User: What is the target, and where does the binder sit on it?

Advisor: It is an HTH LytTR-type domain-containing protein from Burkholderiales, possibly just one domain of it. The site spans an exposed strand near the N-terminus, neighbouring strands and loops, and a helix.

User: Here are the sequences.

Target: MNITERGRLLRVPLAEVLYFKAELKYLTLRTATQSHVMDGSLSELEQRLGDRFLRVHRNALVAKAAVRELERHVPTDGPADADGDNGGELGWAVRIAHVNEWLAVSRRQVAAVREALAGQR

Starting minibinder, 63 residues: MTREELEELAKKVLENGFAPSEGGLMVPYIDPNDENPSIIFTYFDDEEDFEEFKKIYEEYKKQ

Predicted structure:
């Protein structure tokens, strides 16, 4: 008995998920080709999805397999913010595989991102 | 969908800590396959089924 065969169903293998990102009231699930909007909590997803994913920011949970590069810079393809040095520092960001996107990384998570990058070598 | 199918889906959604998506007539859950777990998005065609699902979901949540 499989309810999925009776209705409209979309299956997204977790291996294809690049990241979950919180935007306003919703989460966005990103794969290489699509984005899917869903309700949920990044904290609960982090707990349930385990070691495959890394919480890089309070608003982003990224597949460890999808991290490619870690840089200190202002995101270039994000909002058209001033490149403002008014806080005295540039933020950290991680580049995501396949989609050429950069996600902000909180300072406390930089070491974990580096570790995930080293594990891919 | 039958009532029994709706009840089974509600249990799966609650087990994963998810909730029905108001805007999409959709409920997610995680299929815990041993090697290739997946997120399953189930979309309702029928608003009456979705409303019945939400009633069942809330009943189970209140246990």
């Amino acid at each position: 008995m499989n309810i999925t065969e009776r209705g409209r169903l979309l299956r997204v293998p977790l291996a294809e998920v690049l990241y979950f990102k919180a935007e306003l009231k919703y989460l966005t699930l990103r794969t290489a080709t699509q984005s899917h909007v869903m309700d949920g909590s990044l904290s609960e997803l982090e707990q349930r999805l385990g070691d495959r994913f890394l919480r890089v920011h309070r608003n982003a949970l990224v597949a460890k397999a999808a991290v490619r590069e870690l840089e200190r810079h202002v995101p270039t393809d994000g909002p058209a913010d001033a490149d403002g040095d008014n806080g005295g520092e540039l933020g950290w960001a991680v580049r995501i595989a396949h989609v050429n996107e950069w996600l902000a990384v909180s300072r406390r998570q930089v070491a974990a991102v580096r570790e995930a990058l080293a594990g891919q070598r | 969908m039958t009532r029994e199918e709706l009840e089974e889906l509600a249990k799966k959604v609650l087990e994963n800590g998810f909730a029905p998506s108001e805007g999409g007539l959709m409920v997610p859950y995680i299929d815990p396959n041993d090697e290739n777990p997946s997120i399953i998005f189930t979309y309702f065609d029928d608003e009456e089924d979705f409303e019945e699902f939400k009633k069942i979901y809330e009943e189970y949540k209140k246990q």

How do they fit together?

Advisor: The binder's second strand pairs with target R8 to L14 through backbone hydrogen bonds, while binder F18, in a loop, rests against target M38 and L45. All structures and binding changes here are computed predictions, unconfirmed by experiment. Each trial is compared with the incumbent, the best design so far.

User: What does S21N do to the binder?

Advisor: It ranks higher and becomes the incumbent. In this loop, serine only grazes target D39, whereas the longer asparagine lies against it and forms a hydrogen bond. Binder G17 and F18 also gain contacts, suggesting a better seated loop.

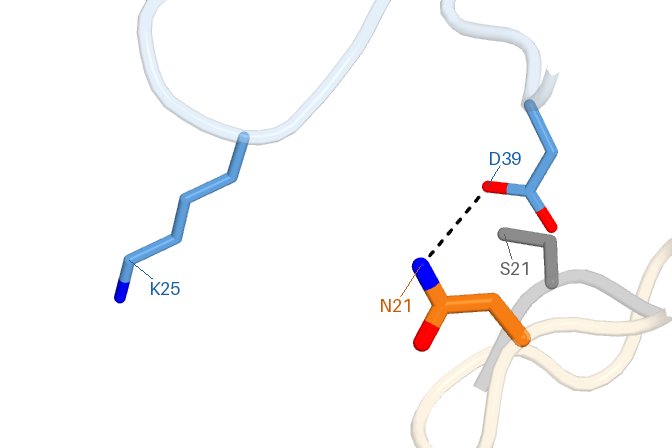
S21N near target K25 and D39, with the old side chain gray, the new one orange and target residues blue. The close-ups each come from a single predicted structure, whose polar contacts are dashed; some don't hold up in repeat predictions, and the text doesn't count them.

User: And E5T, S38E and F41E?

Advisor: They rank far lower, with no reliable binding arrangement. Binder F41, on the second strand, had nestled among target L10, V12, L29 and M38. A charge in that hydrophobic patch is a likely cause, though the mutations are not separated.

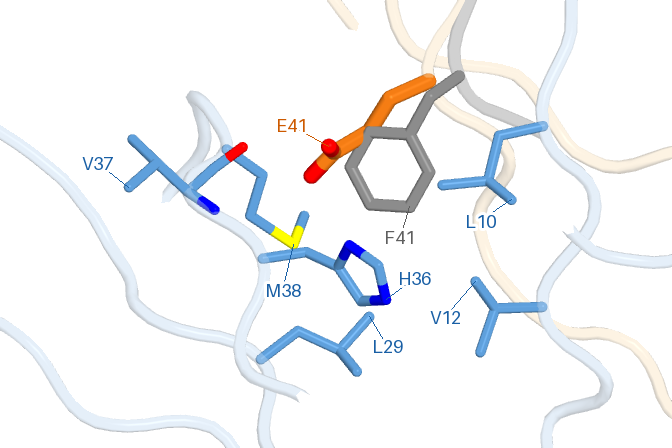
F41E laid onto the earlier design's pose, with target L10, V12, L29, H36, V37 and M38.

User: What about L6K, T42S and D45E?

Advisor: The ranking hardly moves, so the incumbent stays. Binder positions 6, in the first helix, and 45, in a loop, have no lasting target contact before or after. Strand position 42 only brushes the target with either side chain.

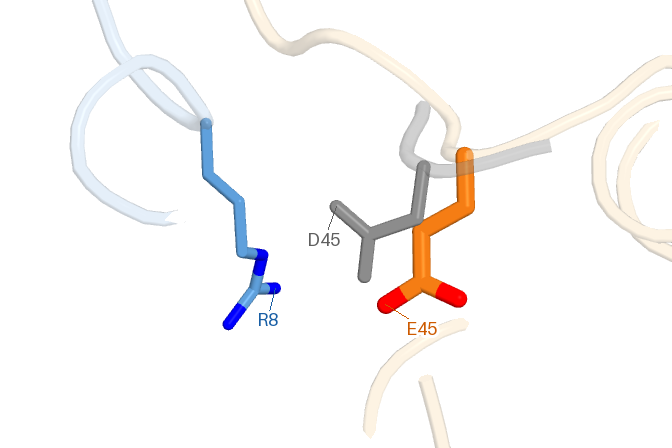
D45E with target R8.

User: How do E5Y, A19D and S38D fare?

Advisor: They are predicted to diminish binding sharply, and no dependable pose emerges. Binder E5 and A19 had no regular contacts, while S38 lay against target R11. An acid might seem suited to that arginine, but aspartate favors strands poorly. Any of these mutations could be responsible.

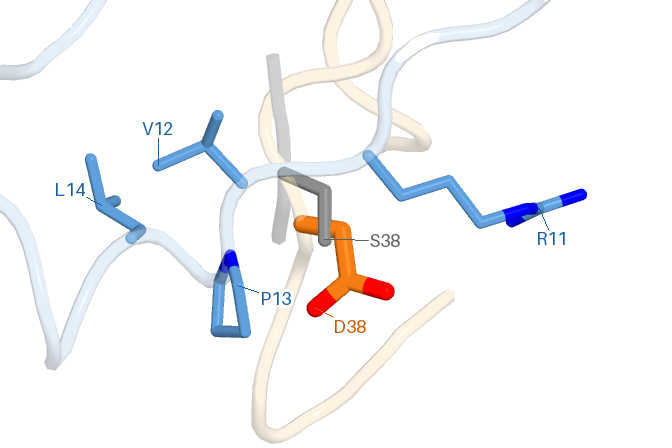
S38D with target R11, V12, P13 and L14.

User: What happens with N33D?

Advisor: It ranks about level and is not kept. Neither side chain engages the target from this binder loop, so the added charge apparently matters little.

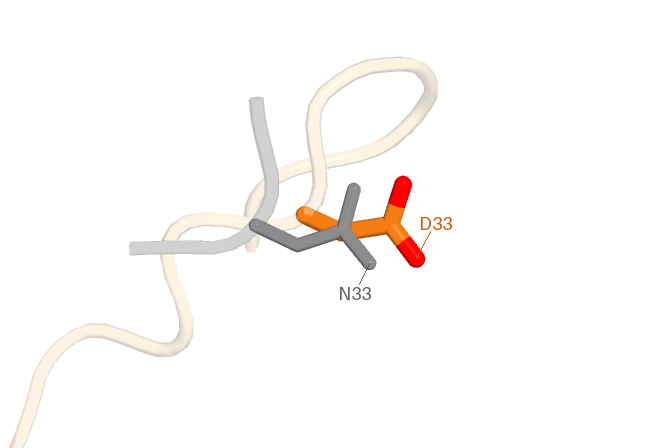
N33D, with no target residue close enough to draw.

User: And A19P with G23E?

Advisor: The pair ranks much lower, without a trustworthy pose. Neither binder residue had held the target, but both share a loop with F18 and N21. Adding proline or removing glycine restricts the backbone, which could distort that loop.

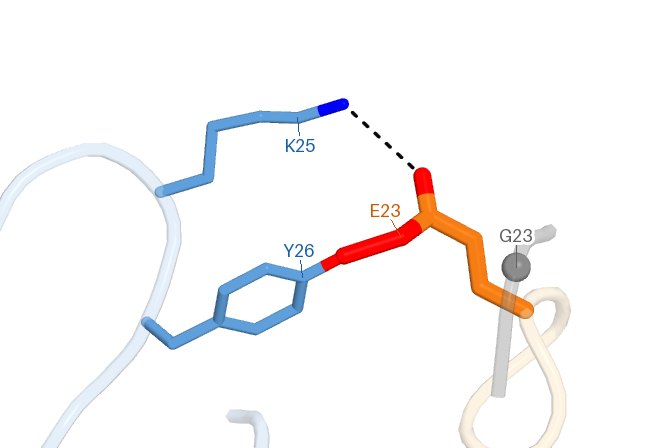
G23E with target K25 and Y26.

User: What about F18Y with A19K?

Advisor: Predicted binding is greatly diminished. Binder Y18 keeps target M38, G40 and L45 but loses E44, and K19 only skims D39. The hydrogen bonds from binder G17 to target R48 and N21 to D39 disappear. The loop seems unsettled, and a new salt bridge from binder D45 to target R8 does not compensate.

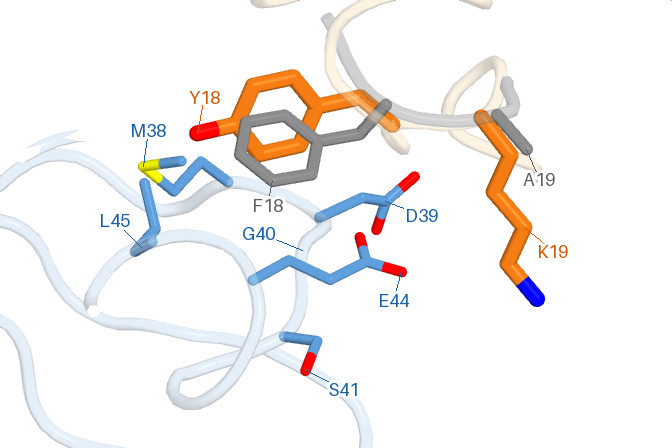
F18Y and A19K with target M38, D39, G40, S41, E44 and L45.

User: How about E5Q, S38K and Y43K?

Advisor: That variant ranks lower. Binder K38 shifts from target R11 toward V12 and P13, and binder D31 loses its salt bridge to R11. K43 retains the tyrosine's contacts with target R8, and Q5 stays uninvolved. Placing lysines near these arginines may cause repulsion.

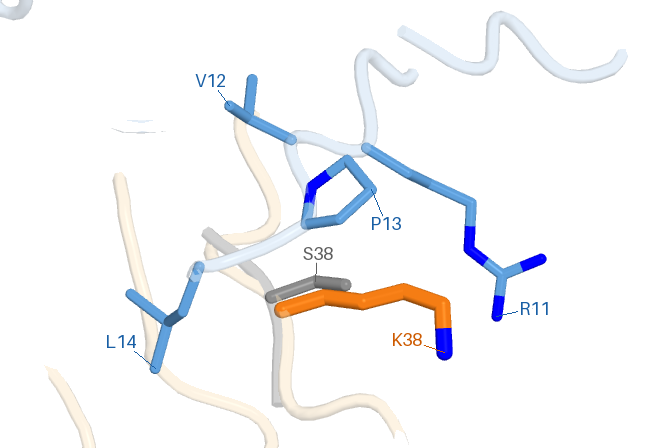
S38K with target R11, V12, P13 and L14.

User: What do G23E, G24L and T42S do?

Advisor: They are predicted to boost binding, and all are carried forward. Binder S42 hydrogen-bonds to target R6, L24 lightly touches V37, and E23 has no firm partner. Binder G17 gives up target R48, but G17 and A19 now make backbone hydrogen bonds with target S41 and D39. No single mutation can be credited, though G23E is evidently tolerable here.

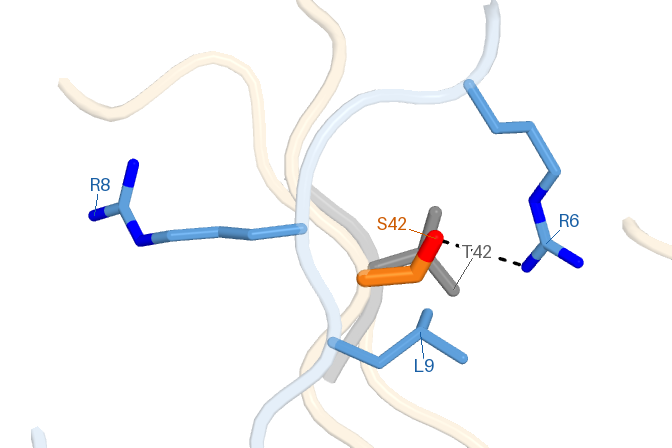
T42S with target R6, R8 and L9.

User: And L14R with S38I?

Advisor: They rank below the new incumbent. Binder I38 still leans on target R11 but cannot make serine's side-chain hydrogen bond. In the first helix, R14 loses leucine's faint contact with target E44. The loop's backbone bonds to target S41 and D39 also go, so several losses may contribute.

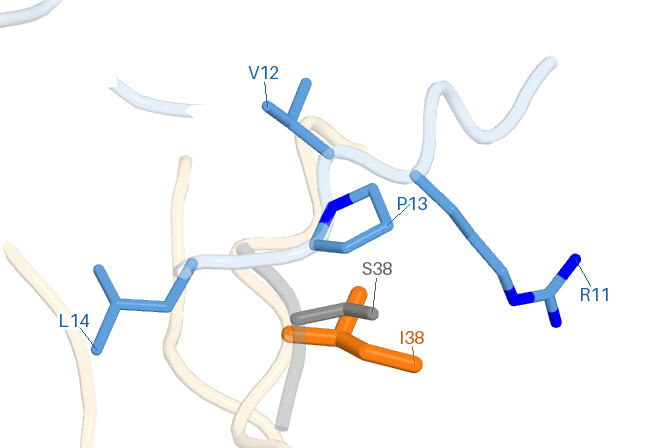
S38I with target R11, V12, P13 and L14.

User: What comes of A19H, D31E and Y43F?

Advisor: Together they are predicted to diminish binding. Binder H19 keeps its hold on target D39 and adds G40, E31 on the first strand gains a salt bridge to R11, and F43 preserves the R8 contacts. These contacts do not explain the decline.

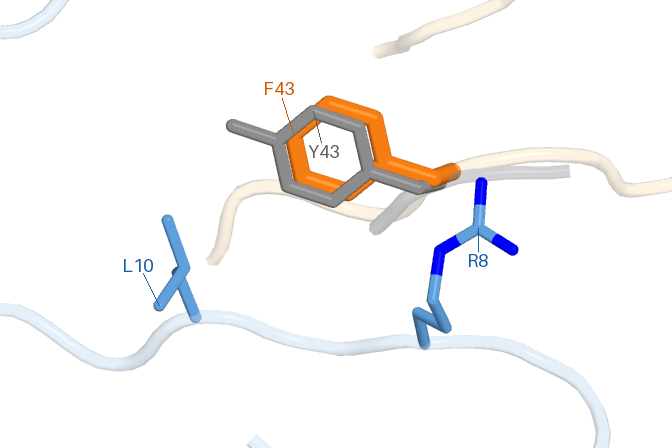
Y43F with target R8 and L10.

User: What about L9A with N21S?

Advisor: The design ranks far lower. Binder S21 still hydrogen-bonds to target D39, but the backbone bonds to target S41 and D39 are lost. Helix position 9 scarcely meets the target either way, although shrinking leucine could loosen the binder's fold. The reversal at 21 fits the earlier preference for asparagine without isolating it.

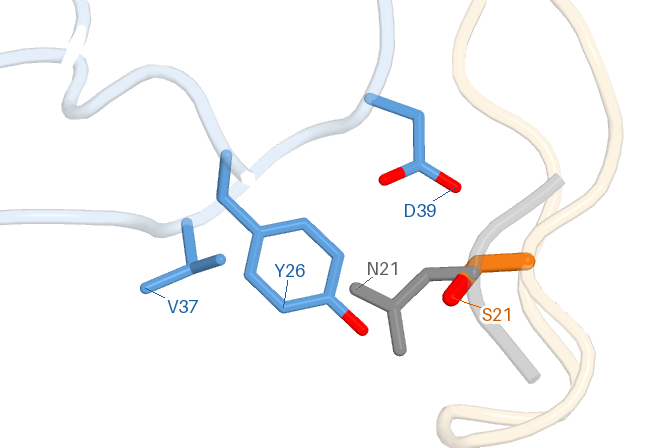
N21S with target Y26, V37 and D39.

User: And S42V alone?

Advisor: Predicted binding is essentially unchanged, and serine stays. Valine forfeits the hydrogen bond to target R6, suggesting it is dispensable. The binder loop also trades its backbone bonds with target S41 and D39 for other contacts, including an E23 salt bridge to target K25.

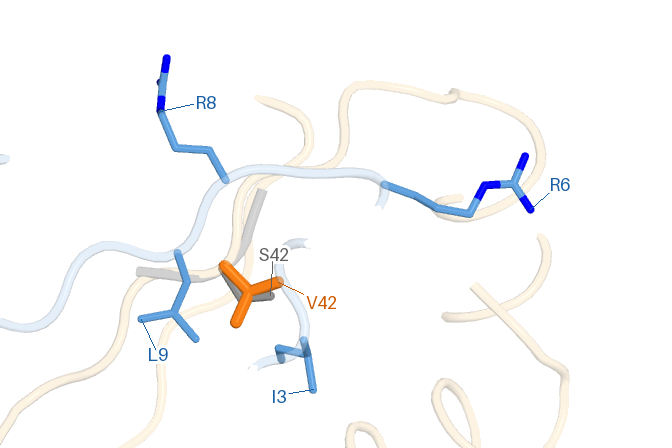
S42V with target I3, R6, R8 and L9.

User: How do P28A and D45E do?

Advisor: They rank higher and join the incumbent. On the binder's first strand, A28 gives up proline's contact with target M38, while E45 touches target G7 as aspartate did. The backbones of binder N16 and G17 now bond to target R48, and the bonds to S41 and D39 go. Removing proline may relax the strand, but that mutation is not tested alone.

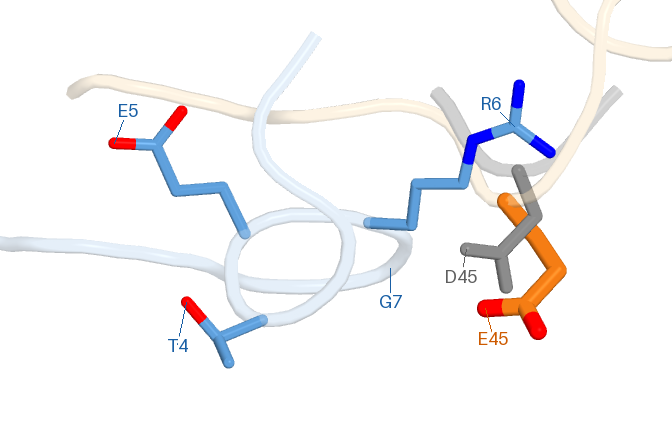
D45E with target T4, E5, R6 and G7.

User: What does A19P do by itself?

Advisor: It is predicted to diminish binding severely. Both side chains just graze target D39, yet binder N16 loses its bond to R48, F18 loses E44, and L25 loses M1. Proline's rigid ring and missing backbone NH probably misshape the loop, which could also account for the earlier result with G23E.

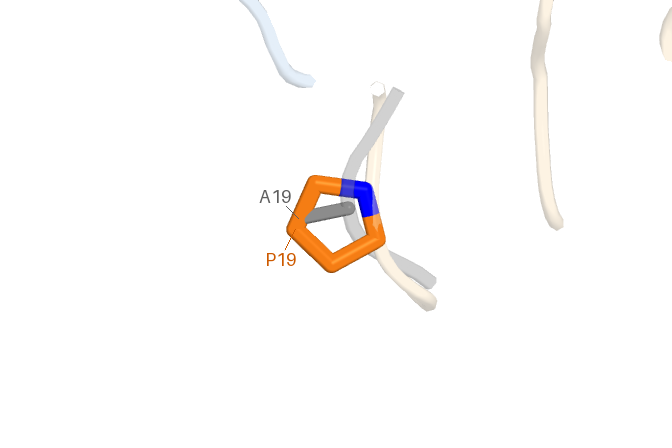
A19P, with no target residue near enough to draw.

User: And N33D on this incumbent?

Advisor: Again it ranks about the same and is left out. The position still makes no sustained target contact, though binder F18 slips away from target E44.

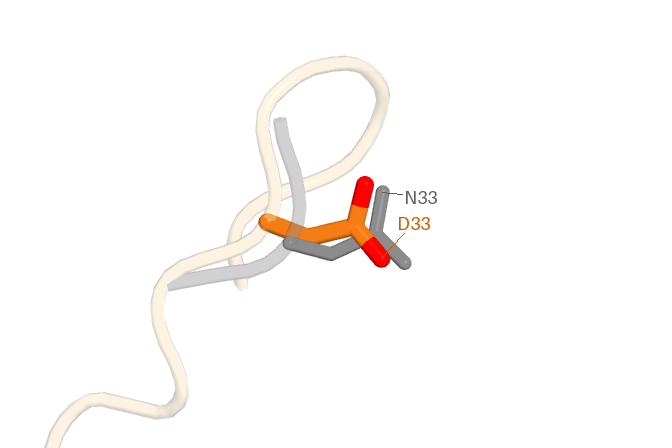
N33D, with no target residue within drawing range.

User: What about E15Q with F18Y?

Advisor: The ranking holds roughly steady, leaving the incumbent in place. Binder position 15, in the first helix, is unengaged either way. Y18 hydrogen-bonds to target E44 and reaches G40 but loses L45, while binder G17 loses its bond to R48. Tyrosine is tolerated here, which points toward A19K in the earlier pairing, although the backgrounds differ.

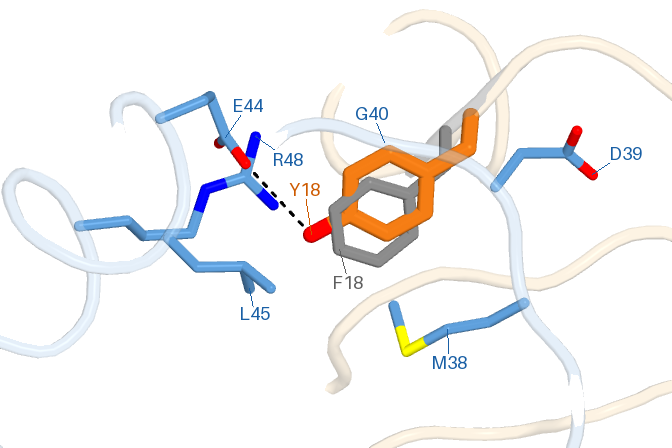
F18Y with target M38, D39, G40, E44, L45 and R48.

User: Which design is best overall?

Advisor: The one carrying S21N, G23E, G24L, P28A, T42S and D45E. It ranks far higher than the start, and its interface is confidently predicted.

Final sequence: MTREELEELAKKVLENGFAPNEELLMVAYIDPNDENPSIIFSYFEDEEDFEEFKKIYEEYKKQ

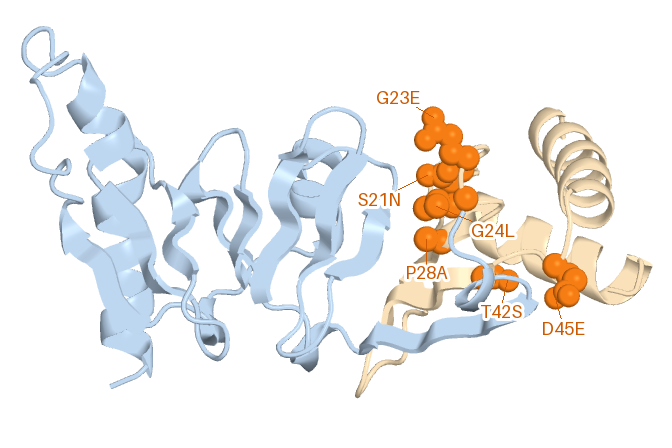
The final complex, target pale blue and binder pale orange, with side chains that differ from the start as orange spheres.

User: So what does this target want from a binder?

Advisor: The predictions favor a strand whose backbone, at binder P37, I39, F41 and Y43, pairs with the target's edge from G7 to L14. Its side chains are largely hydrophobic: I39 meets target L14 and F20, I40 meets L9 and R11, and F41 covers L10, V12, L29, H36 and M38. Target R11 appears to suit a small polar residue at binder 38, with D31 supplying a salt bridge.

In the binder loop, they favor an aromatic ring at 18 against target M38, alanine at 19, and asparagine at 21 for target D39. The final design also has E23 by target K25 and Y26, L24 by V37, and backbone bonds to R48. Binder positions 33 and 42 look tolerant of the substitutions tried.

Proline at 19 is the clearest thing to avoid. Other replacements at 19 or 38, a charge at 41, lysine or phenylalanine at 43, and alanine at 9 also accompany weaker predicted binding, though only in combination with other mutations.